# Minibinder design against a phage tail protein: side-chain swaps at an acidic, partly greasy site

## The chemical problem

The target is a phage tail protein from Pseudomonadota, possibly one domain of a longer chain. Its binding site mixes two chemistries. Leucines, valines, a proline and a tryptophan offer greasy surface, while aspartates and glutamates around them carry negative charge. A binder must bury nonpolar side chains against the first group without leaving the second unanswered, and the two lie close together.

The starting binder is an 87-residue minibinder whose three helices all contribute to the interface. Every structure and every effect on binding described here was computed from models, not measured, and should be read as a prediction.

Target sequence: MAAYVTRQGDVLDVVALKHYGRVSSSIVTAILEANYDLSEHGPILPGGLAIDLPDMTLPSSVQNGVSLWD

Starting binder sequence: MSLLEEVDRFLDRADERMNRLRRELGLSDREVTRIFRNFRRYHKRLEELRERMRRGEASEEDEARAKFYMEVEKDLFKSEVRKVLSQ

In the starting model, binder helix 1 lay along target Leu68 and Trp69. Helix 2 crossed Glu40, His41, Gly42 and Pro43. Helix 3 ran over Asp13, Ser25, Val28 and Leu32 and reached back to Leu68 and Trp69. Each mutant below was compared with the parent, meaning the best design at that point.

## K83Q

Binder Lys83, near the end of helix 3, made no steady contact with the target in the parent. The swap to glutamine kept a polar side chain but removed its positive charge.

The mutant ranked worse, and the parent was kept. Gln83 made no steady contact either, so the contacts do not explain the drop. Losing a positive charge near an acidic site, with target Glu33 in the vicinity, is one plausible cause.

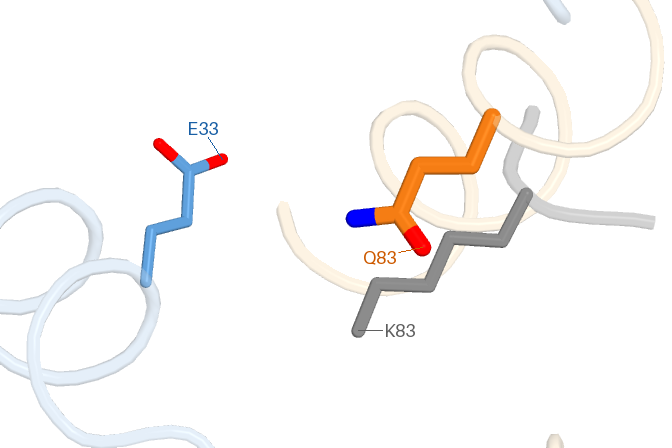
K83Q in close-up, with the old side chain in gray, the new one in orange and target Glu33 in blue. Only one of the repeated predictions is pictured each time, with dashes for its possible hydrogen bonds; the text follows the consensus of the predictions, so the two can differ.

## R65Y with K78R

Two helix 3 residues changed together. Binder Arg65 formed a salt bridge with target Asp13, and binder Lys78 lay against target Val66. The first swap replaced a charge with an aromatic ring; the second kept the charge.

The pair scored below the parent and was not carried forward. The model of the mutant complex was too uncertain for new contacts to be read. Loss of the charge pairing with Asp13 probably contributed, but the two swaps were not tested apart.

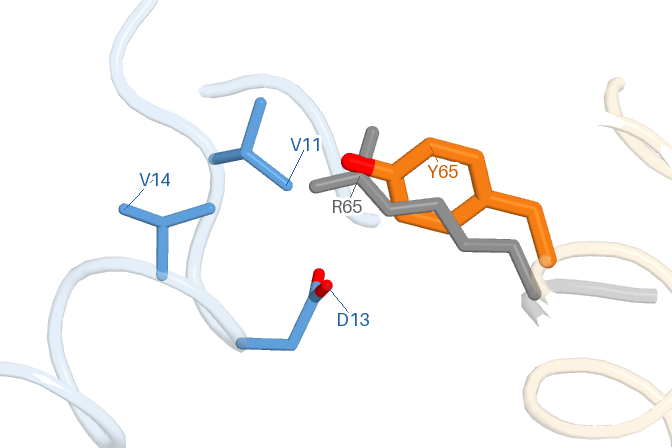
R65Y in close-up, with target Val11, Asp13 and Val14.

## L25F

Binder Leu25, at the end of helix 1, packed on target Leu68. Phenylalanine offered a larger, aromatic surface at the same place.

This swap was predicted to be tolerated: the mutant ranked level with the parent, which stayed in place. Phe25 kept Leu68 and added Val66, but binder Arg17 lost its hydrogen bond to the backbone of Trp69, and Glu24 and Lys78 also lost contacts. The local gain was probably offset by these losses.

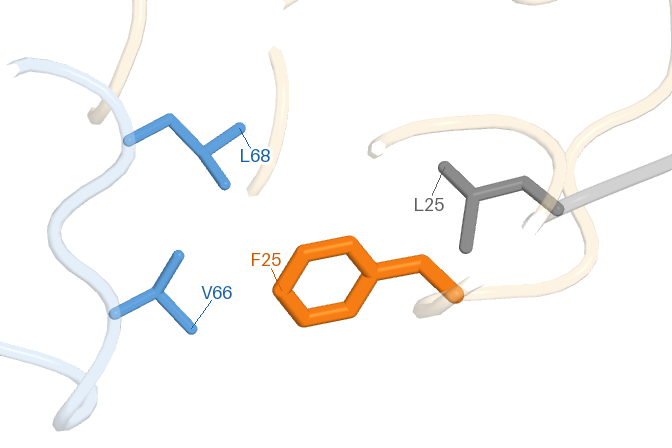
L25F in close-up, with target Val66 and Leu68.

## E71L

Binder Glu71, midway along helix 3, sat at the edge of the interface, only just within reach of target Ser25. Leucine removed its charge and put a greasy side chain there.

The mutant ranked far worse, and the parent was retained. No reliable arrangement of the complex emerged, so there were no new contacts to interpret. A nonpolar side chain may simply suit this polar edge poorly.

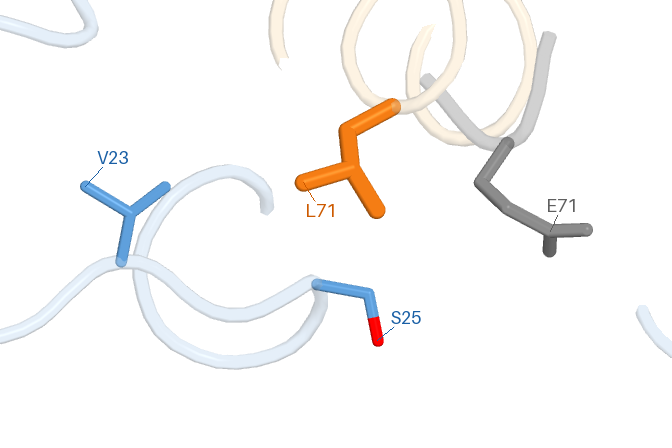
E71L in close-up, with target Val23 and Ser25.

## E71Y with K74M

Here Glu71, still at the margin near target Ser25, became tyrosine, while binder Lys74, which packed on target Trp69, became methionine. Together the swaps removed one negative and one positive charge.

The double mutant was predicted to be severely damaging and was dropped. Its modelled placement on the target was again unreliable. The loss of charge at both positions may matter, but the result cannot be assigned to either swap.

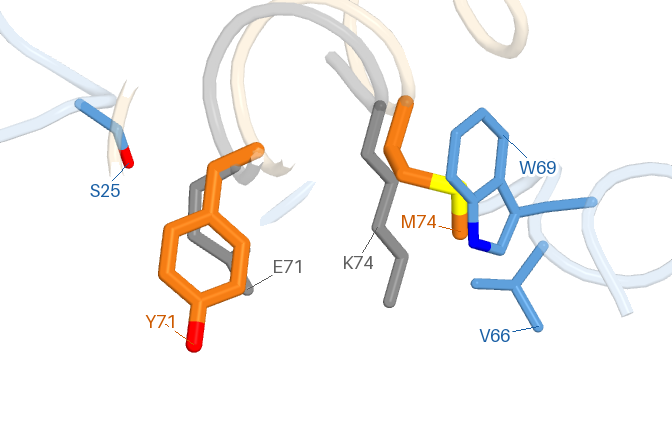
E71Y and K74M in close-up, with the mutant laid onto the parent's pose and target Ser25, Val66 and Trp69 shown.

## S79L

Binder Ser79, on helix 3, made a hydrogen bond to target Glu33. Leucine gave up that polar contact for a larger, nonpolar side chain.

The mutant ranked better and became the new parent. Leu79 packed on target Leu32 and Glu33. Elsewhere, binder Arg34 and Arg37 gained salt bridges with target Asp37, while Arg20 and Glu24 lost their contacts with Leu68. Greasy contact with Leu32 likely repaid the lost hydrogen bond.

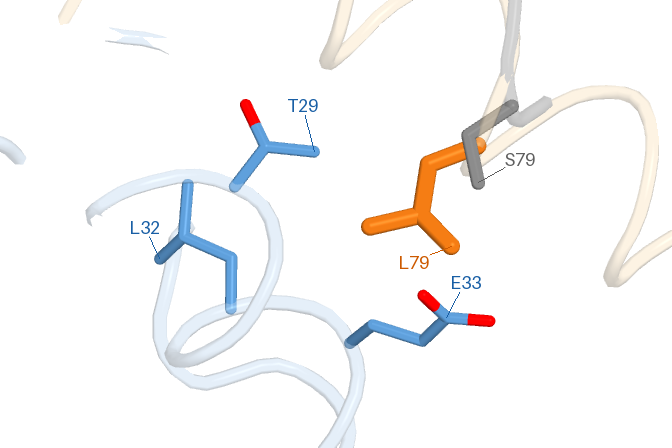
S79L in close-up, with target Thr29, Leu32 and Glu33.

## R34Y with K83W

Both residues touched the same corner of the target in the new parent. Binder Arg34, on helix 2, packed on target Tyr36, hydrogen-bonded to it and formed a salt bridge with Asp37. Lys83 also packed on Tyr36 and paired with Asp37. The swaps replaced both positive charges with aromatic rings.

Predicted binding was weakened severely, and neither swap was kept. The mutant's pose could not be modelled with confidence. A likely reason is that Asp37 lost both positively charged partners at once, though the separate contributions remain unknown.

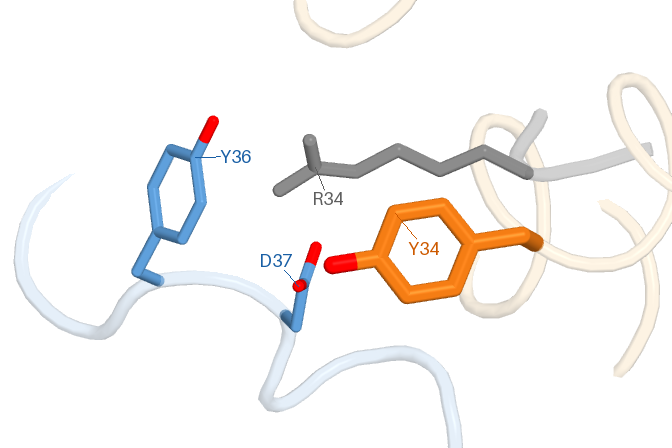
R34Y in close-up, with the mutant laid onto the parent's pose and target Tyr36 and Asp37 shown.

## L79Y

This swap returned to position 79, where Leu79 now packed on target Leu32 and Glu33. Tyrosine was bulkier, and its aromatic ring carried a polar hydroxyl.

The mutant scored far below the parent, so leucine stayed. Tyr79 still packed on Glu33 but no longer on Leu32, and Arg34 lost its packing on Tyr36. Binder Arg20 regained its contacts with Leu68, evidently without compensating. The lost nonpolar match with Leu32 is the simplest explanation.

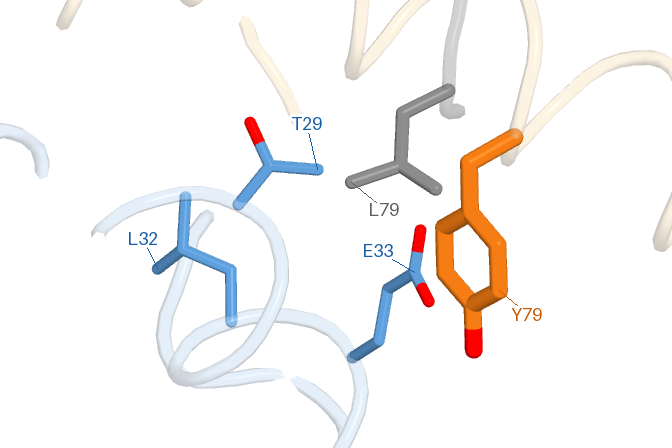
L79Y in close-up, with target Thr29, Leu32 and Glu33.

## E80F

Binder Glu80, on helix 3, lay close to target Asp37, with two negative charges facing each other. Phenylalanine removed that apparent repulsion.

Even so, the mutant ranked worse, and Glu80 was kept. Phe80 made no steady contact with the target. Arg34 and Arg37 lost their salt bridges with Asp37, although Arg34 found a new one with Glu33. The lost pairing at Asp37 may have outweighed any relief from repulsion.

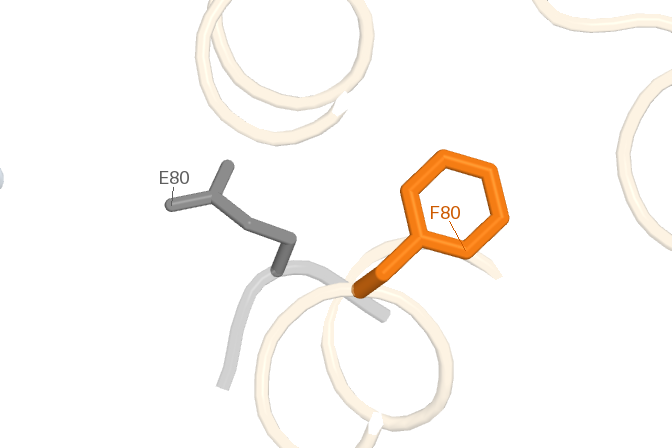
E80F in close-up, with the parent laid onto the new pose and no target residue close enough to be drawn.

## R41N

Binder Arg41, on helix 2, hydrogen-bonded through its side chain to the backbone of target Glu40 and packed on His41. Asparagine was shorter and uncharged, but still polar.

The two designs ranked about equally, and the parent was left unchanged. Asn41 reproduced both contacts, which suggests that hydrogen-bonding ability matters more here than charge.

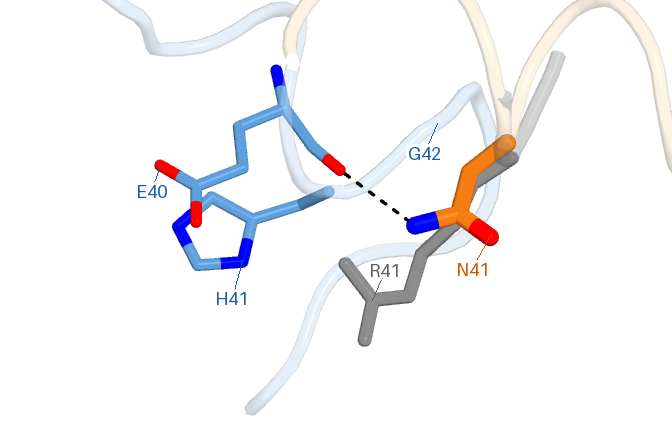
R41N in close-up, with target Glu40, His41 and Gly42.

## N38E

Binder Asn38, on helix 2, packed on target Asp37 and hydrogen-bonded to it, while its backbone hydrogen-bonded to Ser39. Glutamate introduced a negative charge on a longer side chain.

The swap was predicted to weaken binding greatly and was rejected. Glu38 kept a hydrogen bond to Ser39 but lost its contacts with Asp37, and Arg34 let go of both Tyr36 and Asp37. Repulsion between the new charge and the acidic target surface is a probable cause.

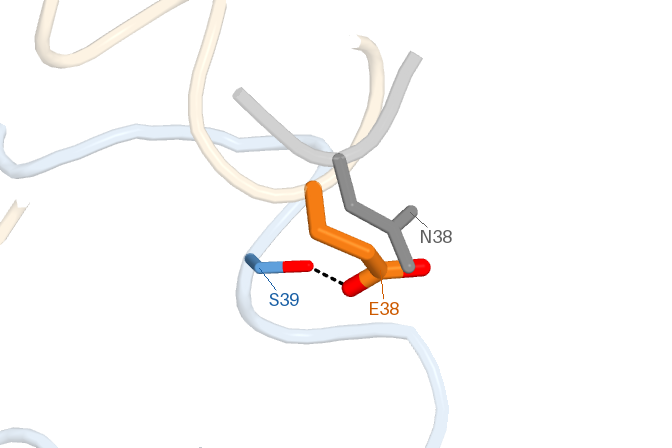
N38E in close-up, with the parent laid onto the new pose and target Ser39 shown.

## N38D

The same Asn38, with the same contacts to Asp37 and Ser39, was next replaced by aspartate, which is close to asparagine in size but negatively charged.

This mutant also ranked worse than the parent, and asparagine remained. The backbone hydrogen bond to Ser39 survived, but Asp38 now sat near Asp37 with like charge, and Arg34 again lost its contacts with Tyr36 and Asp37. Because size hardly changed, charge is the likeliest culprit.

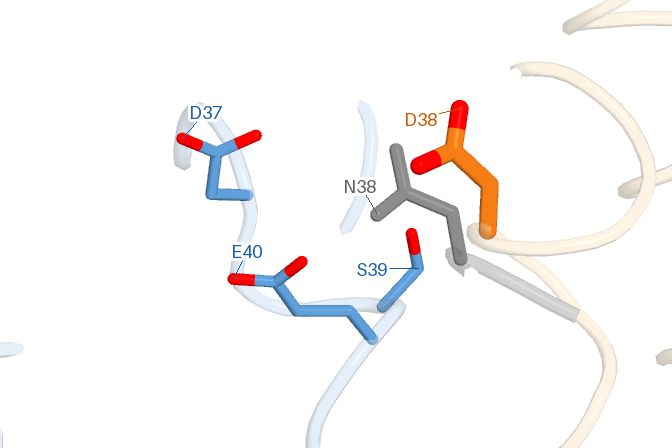
N38D in close-up, with target Asp37, Ser39 and Glu40.

## Y42W

Binder Tyr42, on helix 2, packed on target Leu32, Ser39, Gly42 and Pro43. Tryptophan kept the aromatic character and enlarged the surface.

There was no clear change in rank, and the parent stood. Trp42 held all of those contacts, added Leu12 and hydrogen-bonded to the backbone of Ser39, while Asn38 lost its packing on Asp37. Either aromatic residue seems to fill this spot adequately.

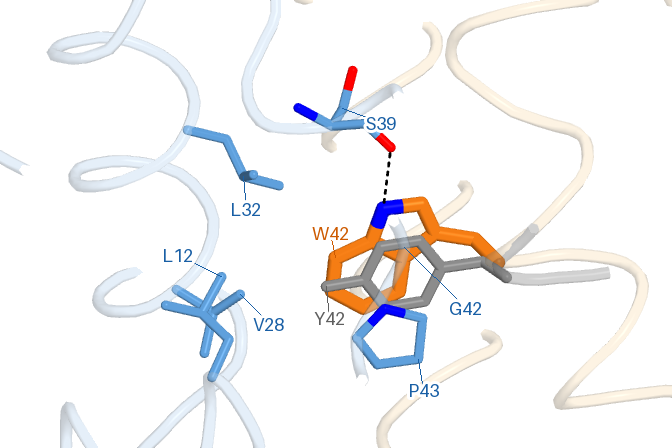
Y42W in close-up, with target Leu12, Val28, Leu32, Ser39, Gly42 and Pro43.

## R17K

In the current parent, binder Arg17 on helix 1 no longer held a steady contact with the target, though Trp69 lay nearby. Lysine preserved the positive charge on a different side chain.

The mutant ranked better, and R17K was carried forward. Lys17 showed no steady contact of its own; the only change seen was binder Phe68 packing on target Val23. The contacts therefore leave the improvement largely unexplained.

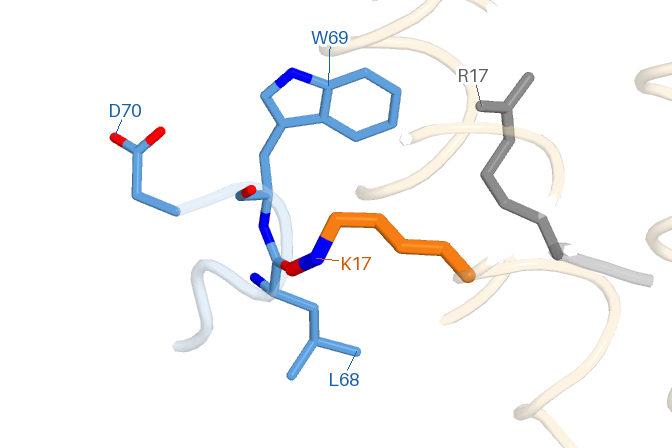
R17K in close-up, with target Leu68, Trp69 and Asp70.

## L76E

Binder Leu76, on helix 3, packed on target Ser39, with Leu32 also nearby. Glutamate replaced a nonpolar side chain with a negatively charged one.

The swap was predicted to be highly damaging, and leucine was retained. No trustworthy pose was obtained for the mutant. Placing a negative charge between greasy and acidic surfaces would be expected to cost binding.

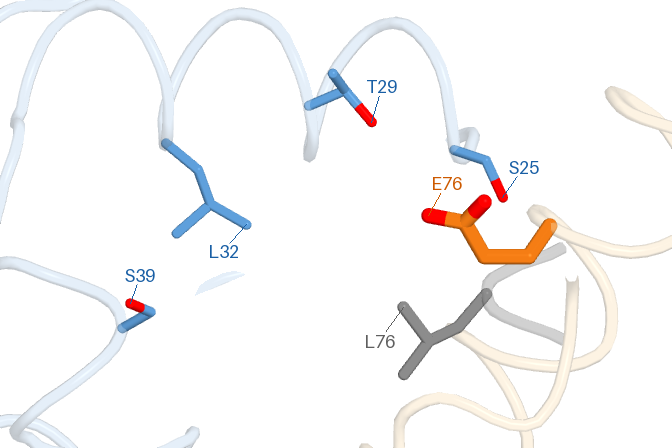
L76E in close-up, with target Ser25, Thr29, Leu32 and Ser39.

## Y69M

Binder Tyr69, on helix 3, packed on target Asp13 and Pro43 and hydrogen-bonded to Asp13. Methionine kept a sizeable nonpolar side chain but had no hydroxyl.

The mutant scored below the parent, which was kept. Met69 still packed on Pro43 but lost Asp13 altogether, and binder Asp75 lost its hydrogen bond to Thr29. The missing polar link to Asp13 probably explains part of the drop.

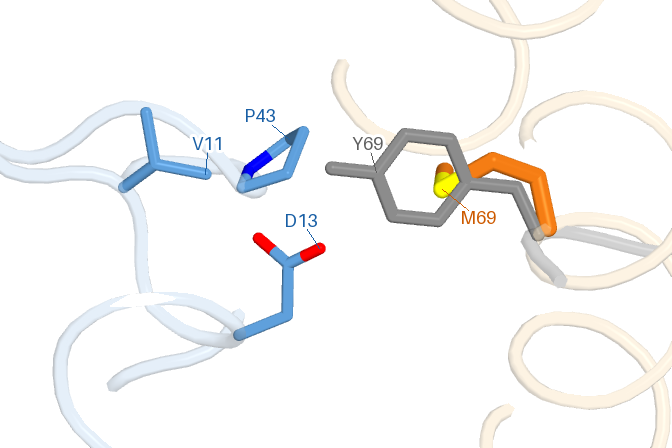
Y69M in close-up, with target Val11, Asp13 and Pro43.

## R45A with K78V

Binder Arg45, on helix 2, packed on target Pro43, while Lys78, on helix 3, had no steady contact in this parent. Alanine shortened the first side chain, valine made the second nonpolar, and both swaps removed a positive charge.

The pair ranked better, and both swaps were adopted. Ala45 still packed on Pro43, and Val78 now packed on Leu68. Binder Arg13 also gained packing on Trp69 and a salt bridge with Asp70. Added nonpolar contact at Leu68 may have helped, but the gain belongs to the pair.

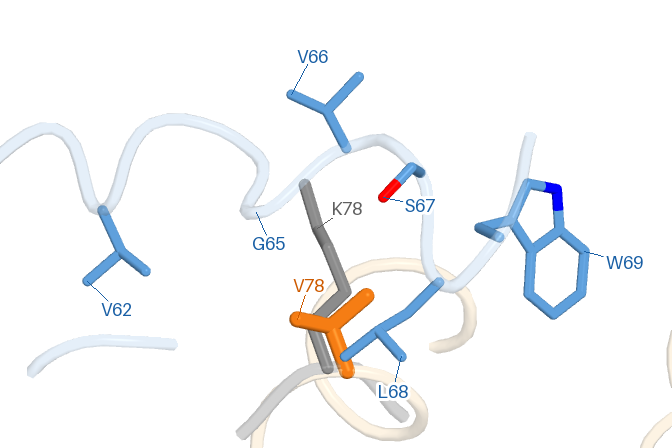
K78V in close-up, with target Val62, Gly65, Val66, Ser67, Leu68 and Trp69.

## The final design

The best design carried S79L, R17K, R45A and K78V. It ranked far better than the starting binder, and its interface was modelled with confidence.

Final binder sequence: MSLLEEVDRFLDRADEKMNRLRRELGLSDREVTRIFRNFRRYHKALEELRERMRRGEASEEDEARAKFYMEVEKDLFVLEVRKVLSQ

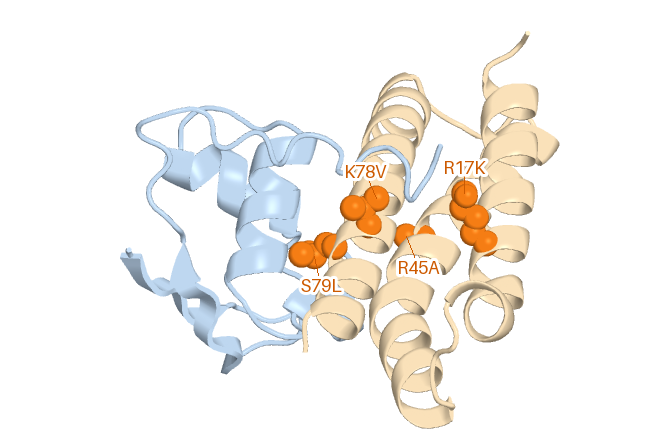
The whole final complex, with the target in pale blue, the binder in pale orange and the side chains that differ from the start as orange spheres.

## What this target wants from a binder

The predictions favor a greasy core bordered by well-placed positive charge. On binder helix 3, position 79 favors leucine, which packs on target Leu32; serine and tyrosine both ranked lower. Position 76 also appears to need a nonpolar residue, since glutamate was strongly disfavored. Position 42 favors a large aromatic, with tyrosine and tryptophan about equal, and position 25 accepts either leucine or phenylalanine against Leu68.

Around that core, the acidic residues favor partners. Tyr69 is worth keeping for its hydrogen bond to Asp13. Arg34 answers Asp37, and Arg65 answers Asp13, though both were changed only alongside other residues. Position 38 favors neutral asparagine, because both acidic replacements ranked lower. Position 41 needs polarity more than charge.

Removing charge is not a general remedy. Glu80 looks poorly placed beside Asp37, yet phenylalanine ranked lower, and neither replacement of Glu71 was favored, though one came with a second swap. Lysine was preferred at position 17 for reasons the contacts do not show. Alanine at 45 and valine at 78 are supported only as a pair. Above all, the predictions advise against adding negative charge near Asp37 and Ser39, or giving up nonpolar contact with Leu32.